# Reading a minibinder's interface with GDP-mannose pyrophosphatase

The target is GDP-mannose pyrophosphatase, an enzyme that hydrolyzes a nucleotide sugar. The site of interest is a helix bearing charged and nonpolar side chains, flanked by loops containing acidic residues.

Target sequence: MKWKILSSTYLFKDLWFKVRRDTCEAPNGHIVDPYYVYEFPTWVTAVAITKEGKVIMERQYRHALGEVGMEIPGGCVDDTDPDLETAIRRELLEETGYSFQQLQYLGRTSANPSTNNNLMHMFLATGGEKNAEQKLDDNEDIEVELISLEELKQLIRDNAIVQSMHVTCILYALRKLGQLDSL

Starting minibinder, 68 residues: MSELEKVALEFVEEMREKRPNKKERFKVMKKIYKKLAELGYKGKEESDAFLAVYAIILQEISKSESSN

This is the structural model for those sequences.
């Protein structure tokens, strides 16, 4: 059922944006042209819980929507990360200053499999201890907020989180914690 | 001081200077991984050591920033 790539050309290939145009052949010989693919790095995100039981949330301006959104921590897997666990632990340390005793894999999701070639890997991080101060990139403006698990559930009930992959991660985390039924 | 603390202190000033730029930060991270490999860390031990080193570096950067 897989298609064969006959040719591929980048329309954009810069630091922030990679788009390619593929010409493909389906197994029945049908030619698909053009097919556009957005290339993104692998993503990681986590519901991150301190050893005191508080959930770490972030407020961040998202220019594409023109809004400040409520989000869970996460980011890109870097070339230097040897695996997904190191990537999410590094992102959590950079964005929140916390290191975590336990990390549980919750699964993977795609923002849009019709266009995106990457996946978001989702984690539940628990036993968080603050080890450093928040250290952000020059172009990041993230406010960290600690909330209760009940407040997190209320954000879901109120549809206050618009990032679909974060909602997915939160729902899987709540299931892992035995808290999904009380939404 | 521990072996990992010594590694961290070696890179604090370079990381302080270069960390705000993502591309330059990655270059310093690669140097840290190279140093850990030279000391014999491998696989999961290398990853754990890197995270410990990086946490110390961020702590040291925060100390000097708060004294400004």
């Amino acid at each position: 059922m897989k298609w064969k790539i006959l040719s591929s050309t980048y329309l954009f290939k810069d630091l922030w944006f990679k788009v390619r145009r593929d010409t493909c052949e389906a197994p029945n010989g049908h030619i698909v042209d053009p097919y556009y693919v957005y290339e993104f790095p692998t993503w990681v995100t986590a519901v991150a819980i301190t050893k005191e039981g508080k959930v770490i949330m972030e407020r961040q301006y998202r220019h594409a929507l023109g809004e400040v959104g409520m989000e869970i921590p996460g980011g890109c897997v870097d070339d230097t990360d040897p695996d997904l666990e190191t990537a999410i632990r590094r992102e959590l340390l950079e964005e929140t200053g916390y290191s975590f005793q336990q990390l549980q894999y919750l699964g993977r999701t795609s923002a849009n499999p019709s266009t995106n070639n990457n996946l978001m890997h989702m984690f539940l991080a628990t036993g968080g201890e603050k080890n450093a101060e928040q250290k952000l990139d020059d172009n990041e403006d993230i406010e960290v907020e600690l909330i209760s698990l009940e407040e997190l559930k209320q954000l879901i009930r109120d549809n206050a989180i618009v990032q679909s992959m974060h909602v997915t991660c939160i729902l899987y985390a709540l299931r892992k914690l035995g808290q999904l039924d009380s939404l | 001081m521990s072996e990992l603390e010594k590694v961290a202190l070696e890179f604090v000033e370079e990381m302080r200077e270069k960390r705000p730029n993502k591309k330059e930060r990655f270059k310093v991270m690669k140097k840290i991984y190279k140093k850990l490999a030279e000391l014999g860390y491998k696989g999961k031990e290398e990853s754990d050591a890197f995270l410990a080193v990086y946490a110390i570096i961020l702590q040291e950067i925060s100390k000097s920033e708060s004294s400004n």

All structures and outcomes here are computed predictions, not laboratory measurements. Each variant is built on the best design so far, called the current lead, and compared with it. Mutations are always in the binder.

## The target's Lys135 loop and central helix

The first variant combines Arg19 to Lys with Leu58 to Val. Arg19, in binder helix 1, hydrogen-bonds to the backbone of target Lys135 and Leu136, while Leu58, in helix 3, rests against target Leu93 and Lys135. Introduce this pair and what you get is a decline in predicted binding. Lys19 only grazes Lys135, and Val58 hardly reaches Leu93. Shortening Leu58 probably costs useful packing, though the mutations' effects cannot be separated.

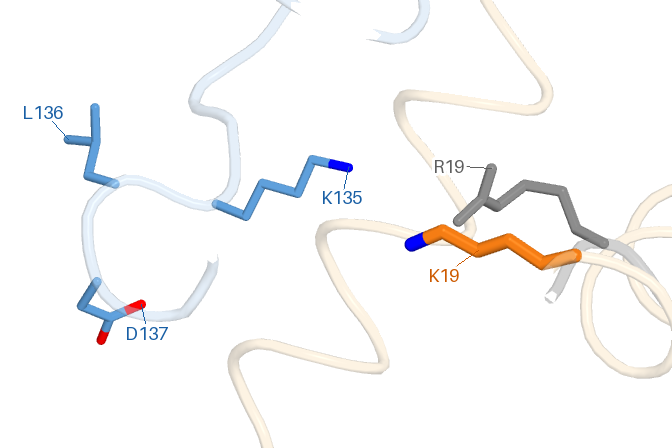
Arg19 to Lys near target Lys135, Leu136 and Asp137, with the old side chain gray, the new one orange and target residues blue. Dashes in these pictures mark polar contacts in a single prediction; the discussion ignores those that don't recur across predictions.

Next come Leu51 to Tyr and Ser62 to Tyr, both in helix 3. Leu51 nestles among target Thr86, Arg89 and Arg90, and Ser62 touches target Glu133. Honestly, this mutant looks like a large step backward in the prediction. It cannot be placed reliably on the target, so its contacts are unknown. One possibility is that tyrosine fits poorly in a space suited to leucine.

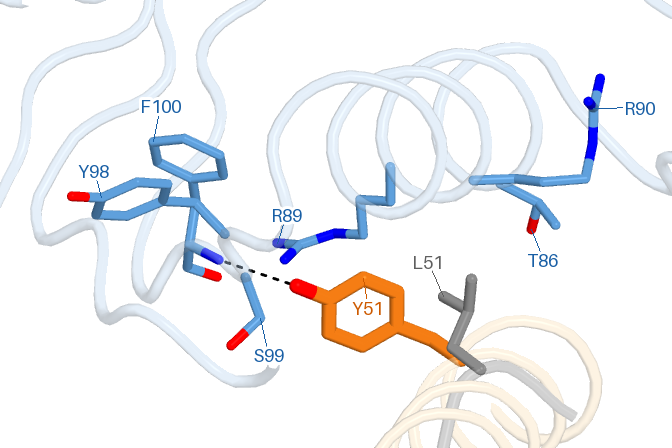
Leu51 to Tyr, with target Thr86, Arg89, Arg90 and Tyr98 through Phe100.

In helix 2, Lys22 to Asn accompanies Arg25 to Tyr. Lys22 brushes target Asp137, and Arg25 forms salt bridges with target Glu94 and Asp137. The binder carrying both mutations is predicted to fall far short of the current lead. No dependable bound arrangement emerges, perhaps because both positive charges have been removed from beside an acidic surface.

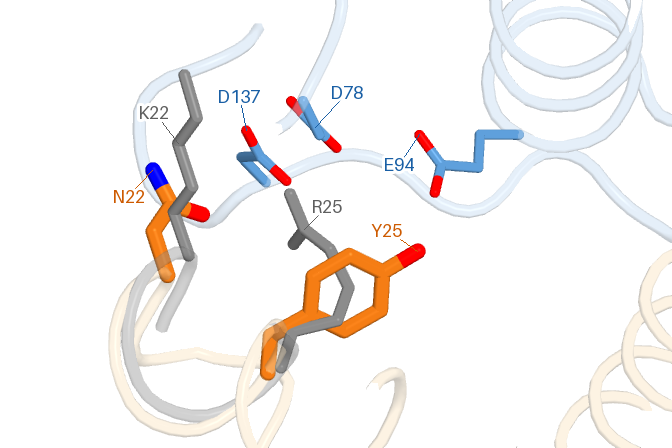
Arg25 to Tyr and Lys22 to Asn, laid onto the earlier design's pose, near target Asp78, Glu94 and Asp137.

Pro20 to Asn alters the loop after helix 1, where the proline's backbone hydrogen-bonds to that of target Asp138. The predicted outcome, against the current lead, is a wash, and the starting design stays. Asn20 only skims target Leu136 through Asp138. Binder Arg19 loses its hydrogen bonds to the target backbone and Arg25 its bridge to Glu94, which suggests that these particular links are dispensable.

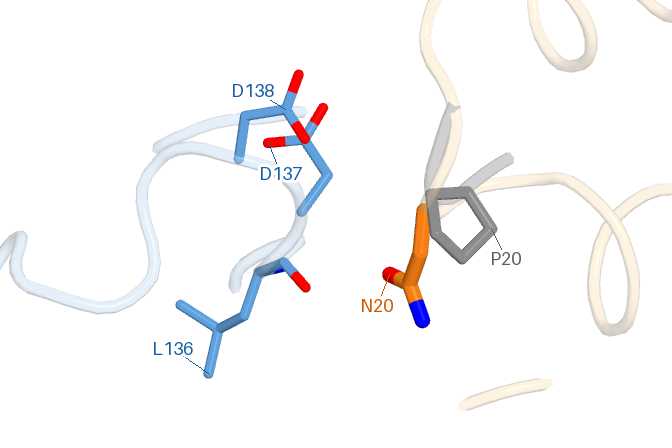
Pro20 to Asn beside target Leu136, Asp137 and Asp138.

Lys44 to Arg and Leu51 to Gly both fall in helix 3. Lys44 has only a glancing contact with target Glu85, whereas Leu51 lies against Thr86, Arg89 and Arg90. If these mutations are introduced, binding is expected to weaken greatly. The binder has no trustworthy placement. Glycine offers no side chain for packing and tends to destabilize helices, making it the likelier culprit.

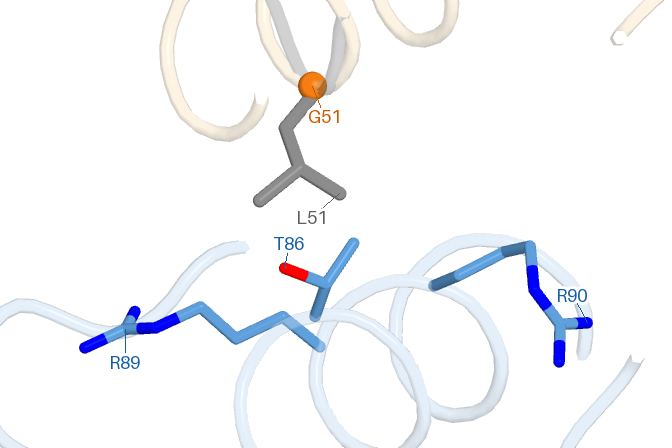
Leu51 to Gly, superimposed on the earlier design's pose, with target Thr86, Arg89 and Arg90.

## The target's Asp78 to Asp83 loop and Asn131

Ser47 to Lys changes a helix 3 residue that scarcely reaches target Pro82, Asp83 and Thr86. Given this mutation, predicted binding rises, and the variant becomes the current lead. Lys47 lies against Pro82 and forms a salt bridge with Asp83. Its length and charge apparently outweigh the loss of binder Tyr33's contact with target Thr80 and Arg19's hydrogen bond to Lys135.

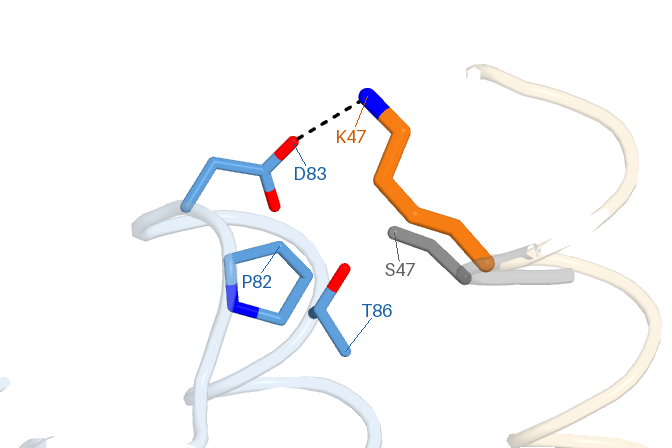
Ser47 to Lys beside target Pro82, Asp83 and Thr86.

Phe26 to Ile, in helix 2, comes with Gln59 to Arg, in helix 3. In the current lead, Phe26 touches target Asp78 and Arg90, and Gln59 hydrogen-bonds to the backbone of target Asn131. Make both changes and you get an improvement in modelled binding, so both carry forward. Ile26 keeps the Asp78 contact, and Arg59 hydrogen-bonds to Asn131. Binder Lys22 gains a salt bridge with Asp78, while Arg19 and Pro20 regain hydrogen bonds to the target backbone. The smaller isoleucine may let Lys22 approach, but either mutation could account for the gain.

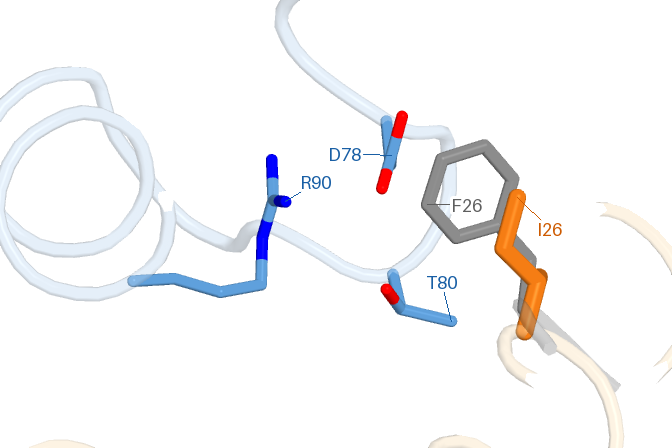
Phe26 to Ile with target Asp78, Thr80 and Arg90.

Tyr33 to Ser, in helix 2, is paired with Ala55 to Ser, in helix 3. Tyr33 now touches target Thr80, while Ala55 sits against target Leu93 and hydrogen-bonds through its backbone to Asn131. This mutant looks, frankly, like a major predicted setback. Ser33 makes no lasting contact, Ser55 still meets Leu93, and binder Arg19 and Pro20 lose links to Lys135 and Asp138. Losing the aromatic ring could hurt, as could putting a hydroxyl beside a nonpolar leucine.

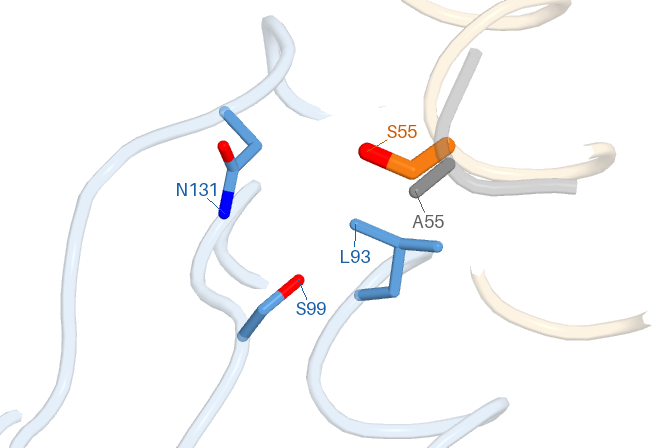
Ala55 to Ser with target Leu93, Ser99 and Asn131.

Met29 to Gln and Lys30 to Arg change neighbors in helix 2, which touch target Arg90 and Thr80, respectively. With this pair, the binder outperforms the current lead in predicted binding and replaces it. Gln29 hydrogen-bonds to Asp78 and Thr80, and both new residues rest against Thr80. Binder Leu51 and Leu58 gain packing with target Arg90 and Glu94, Arg19 trades Lys135 for a salt bridge with Asp138, and Pro20 loses its backbone hydrogen bond. An amide plausibly suits this polar loop better than methionine does, although Arg30 may also contribute.

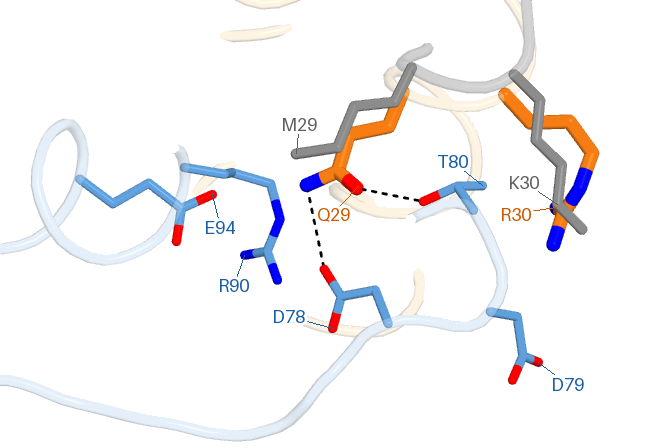
Met29 to Gln and Lys30 to Arg near target Asp78 through Thr80, Arg90 and Glu94.

## Around target Leu93, Glu94 and the flanking aspartates

Arg19 to Trp is combined with Pro20 to Ser. Arg19 holds its salt bridge with target Asp138, and Pro20 has no consistent partner. Relative to the current lead, the computed result is a draw, so neither is kept. Trp19 lies against target Glu94 and Lys135 and hydrogen-bonds to the Leu136 backbone, while Ser20 grazes Asp138. The new packing may offset the lost bridge.

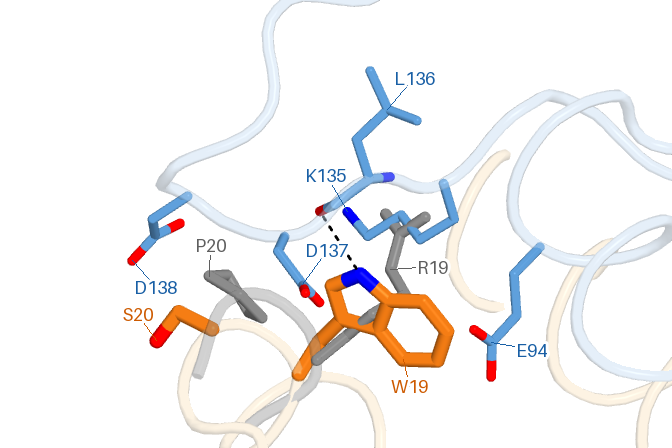
Arg19 to Trp and Pro20 to Ser with target Glu94 and Lys135 through Asp138.

In helix 3, Phe50 to Met joins Ala55 to Thr. Phe50 lightly touches target Thr86 and Arg90, and Ala55 meets Leu93 and Asn131. If both are introduced, predicted binding weakens sharply. Met50 finds no stable partner, and Thr55 touches Asn131 without alanine's hydrogen bond or Leu93 contact. Binder Leu51 and Leu58 also lose some packing. Together with the Ser55 variant, this suggests that position 55 prefers a small nonpolar residue, though neither variant isolates it.

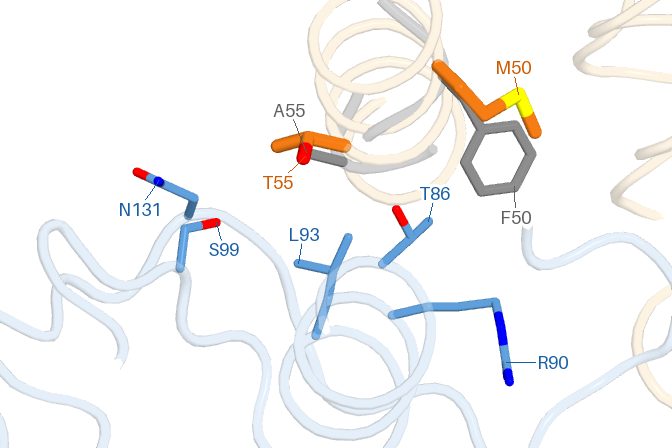
Ala55 to Thr and Phe50 to Met with target Thr86, Arg90, Leu93 and Asn131.

Ile26 to Tyr puts an aromatic ring where isoleucine touches target Asp78. With this mutation, modelled binding drops. Tyr26 still touches Asp78, and binder Lys23 and Ser62 even gain contacts with target Leu15 and Glu133, respectively. The contacts do not explain the decline.

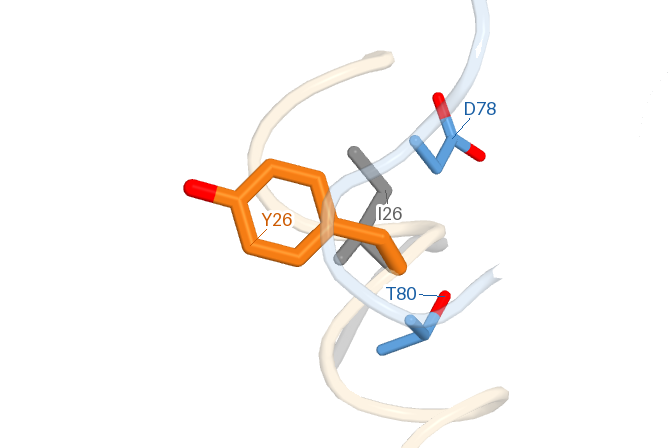
Ile26 to Tyr beside target Asp78 and Thr80.

Arg19 to Trp now appears alone, replacing the salt-bridge partner of target Asp138. Introduce it and you get essentially no shift in predicted binding, so the current lead stands. The ring again settles against target Glu94 and Lys135, but binder Lys22 sits near the like-charged target Arg90, and Ala55 loses its hydrogen bond to Asn131. Gains and losses seem to cancel.

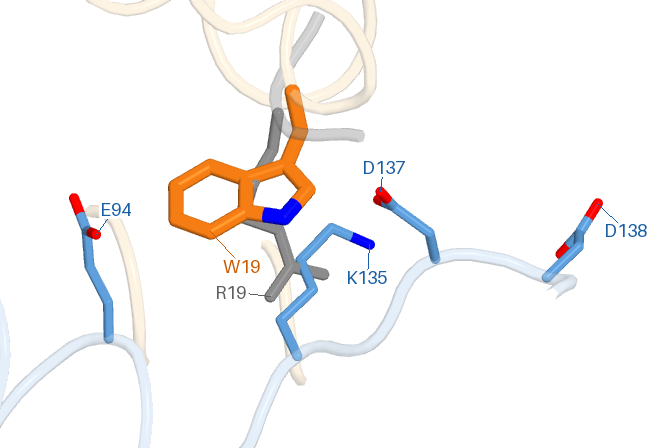
Arg19 to Trp with target Glu94, Lys135, Asp137 and Asp138.

Another variant couples Arg19 to Trp with Ile26 to Met, changing residues that contact target Asp138 and Asp78. In the prediction this mutant looks like a wash, and it is not adopted. Trp19 packs as before and hydrogen-bonds to the Leu136 backbone, while Met26 maintains the Asp78 contact. Since Trp19 alone changes little, methionine appears to be an acceptable substitute at position 26.

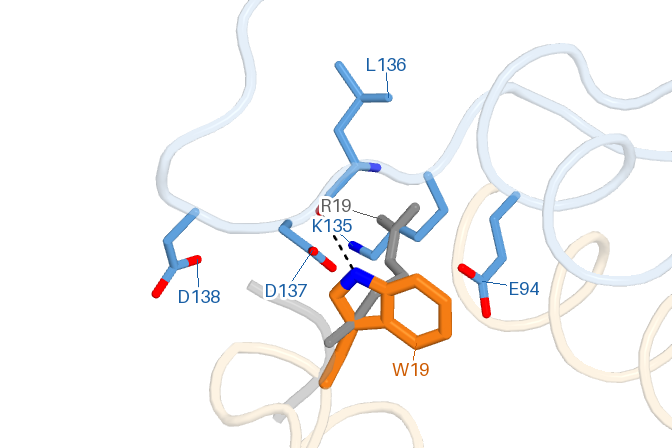
Arg19 to Trp beside target Glu94 and Lys135 through Asp138.

## Along the binder's third helix

Leu51 to Asp comes with Tyr54 to Thr. Leu51 contacts target Thr86, Arg89 and Arg90, while Tyr54 lies across Arg90 and Glu94 and hydrogen-bonds to the latter. This binder is predicted to underperform the current lead by a wide margin, and its position on the target is uncertain. Aspartate might seem a natural partner for arginines, but these arginines probably serve as a packing surface, which the shorter polar replacements cover poorly.

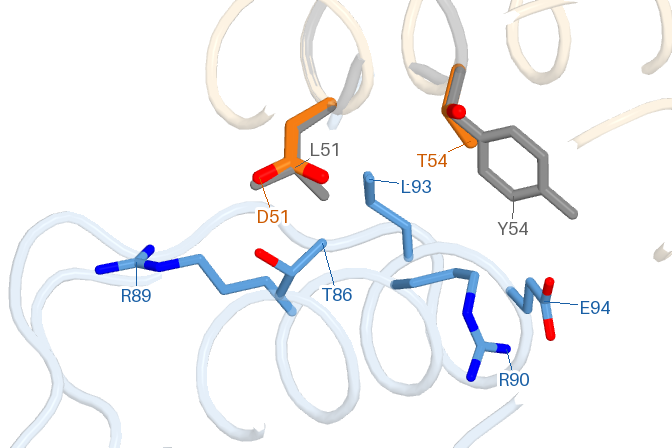
Leu51 to Asp and Tyr54 to Thr, overlaid on the earlier design's pose, with target Thr86, Arg89, Arg90, Leu93 and Glu94.

Glu65 to Asp shortens a residue that has no persistent target contact in the current lead. The predicted outcome is a tie, and glutamate stays. Asp65 is equally unengaged, which likely explains the indifference, although binder Arg19 loses its bridge to target Asp138.

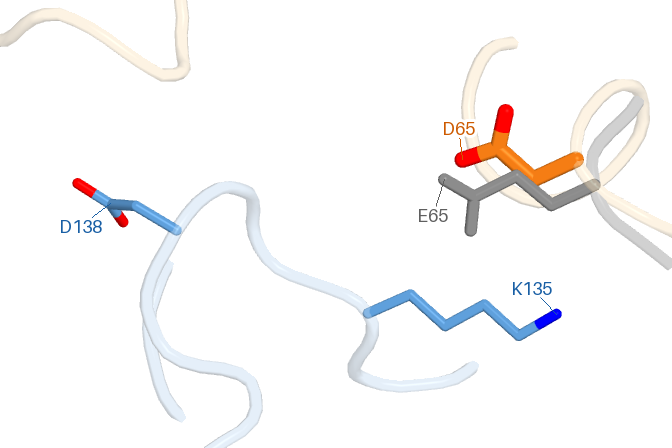
Glu65 to Asp with target Lys135 and Asp138.

Lys47 to Arg is paired with Arg59 to Met. Lys47 engages target Pro82 and Asp83, while Arg59 hydrogen-bonds to the backbone and side chain of target Asn131 and touches Ala132. If these mutations go in, binding is expected to weaken substantially. Arg47 preserves lysine's contacts, but Met59 merely rests against Gln134. Binder Ala55 also loses its bond to Asn131, and Leu51 its contact with Thr86. Lost hydrogen bonding at position 59 is the more plausible cause, though it is not tested alone.

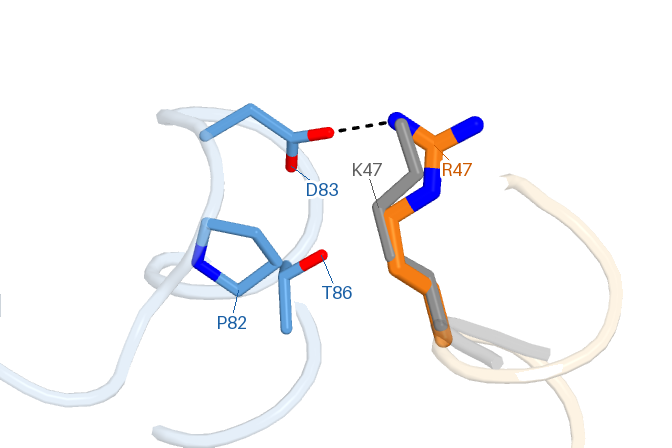
Lys47 to Arg beside target Pro82, Asp83 and Thr86.

## The whole interface

The best design overall carries Phe26 to Ile, Met29 to Gln, Lys30 to Arg, Ser47 to Lys and Gln59 to Arg. It is predicted to bind far better than the starting design, with a confidently modelled interface.

Final sequence: MSELEKVALEFVEEMREKRPNKKERIKVQRKIYKKLAELGYKGKEEKDAFLAVYAIILREISKSESSN

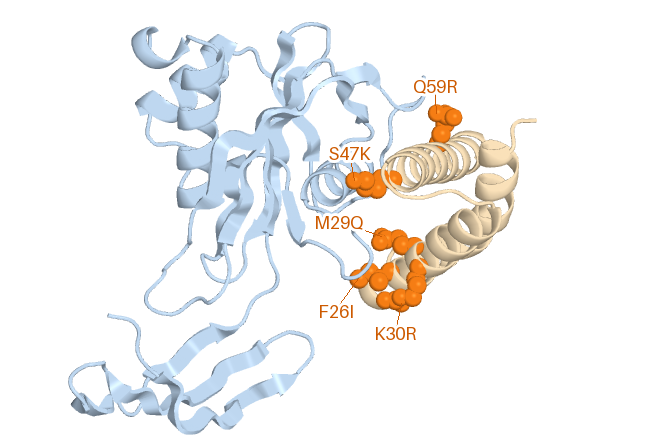
The final complex, with the target pale blue, the binder pale orange and side chains that differ from the start as orange spheres.

The predictions favor a largely nonpolar center against the target's helix: binder Leu51 among Thr86, Arg89 and Arg90, Tyr54 across Arg90 and Glu94, and a small Ala55 and a full-length Leu58 against Leu93. Because these positions change only in paired mutations, their individual roles remain inferences.

Around that center, they favor polar side chains long enough to reach the target's loops. The clearest case is binder Lys47, whose charge meets target Asp83. Gln29 supplies hydrogen bonds to target Asp78 and Thr80, and Arg59 to Asn131. Binder Lys22 and Arg25 complement Asp78 and Glu94, while Ile26 and Tyr33 add packing along the Asp78 loop. Binder positions 19, 20 and 65 appear more forgiving.

The predictions argue against glycine, aspartate or tyrosine at binder position 51, hydroxyl groups at 55, and tyrosine at 26. They also discourage shrinking Tyr33, Tyr54 or Leu58, removing the positive charges at 22 and 25 together, and giving up the hydrogen-bonding side chain at 59.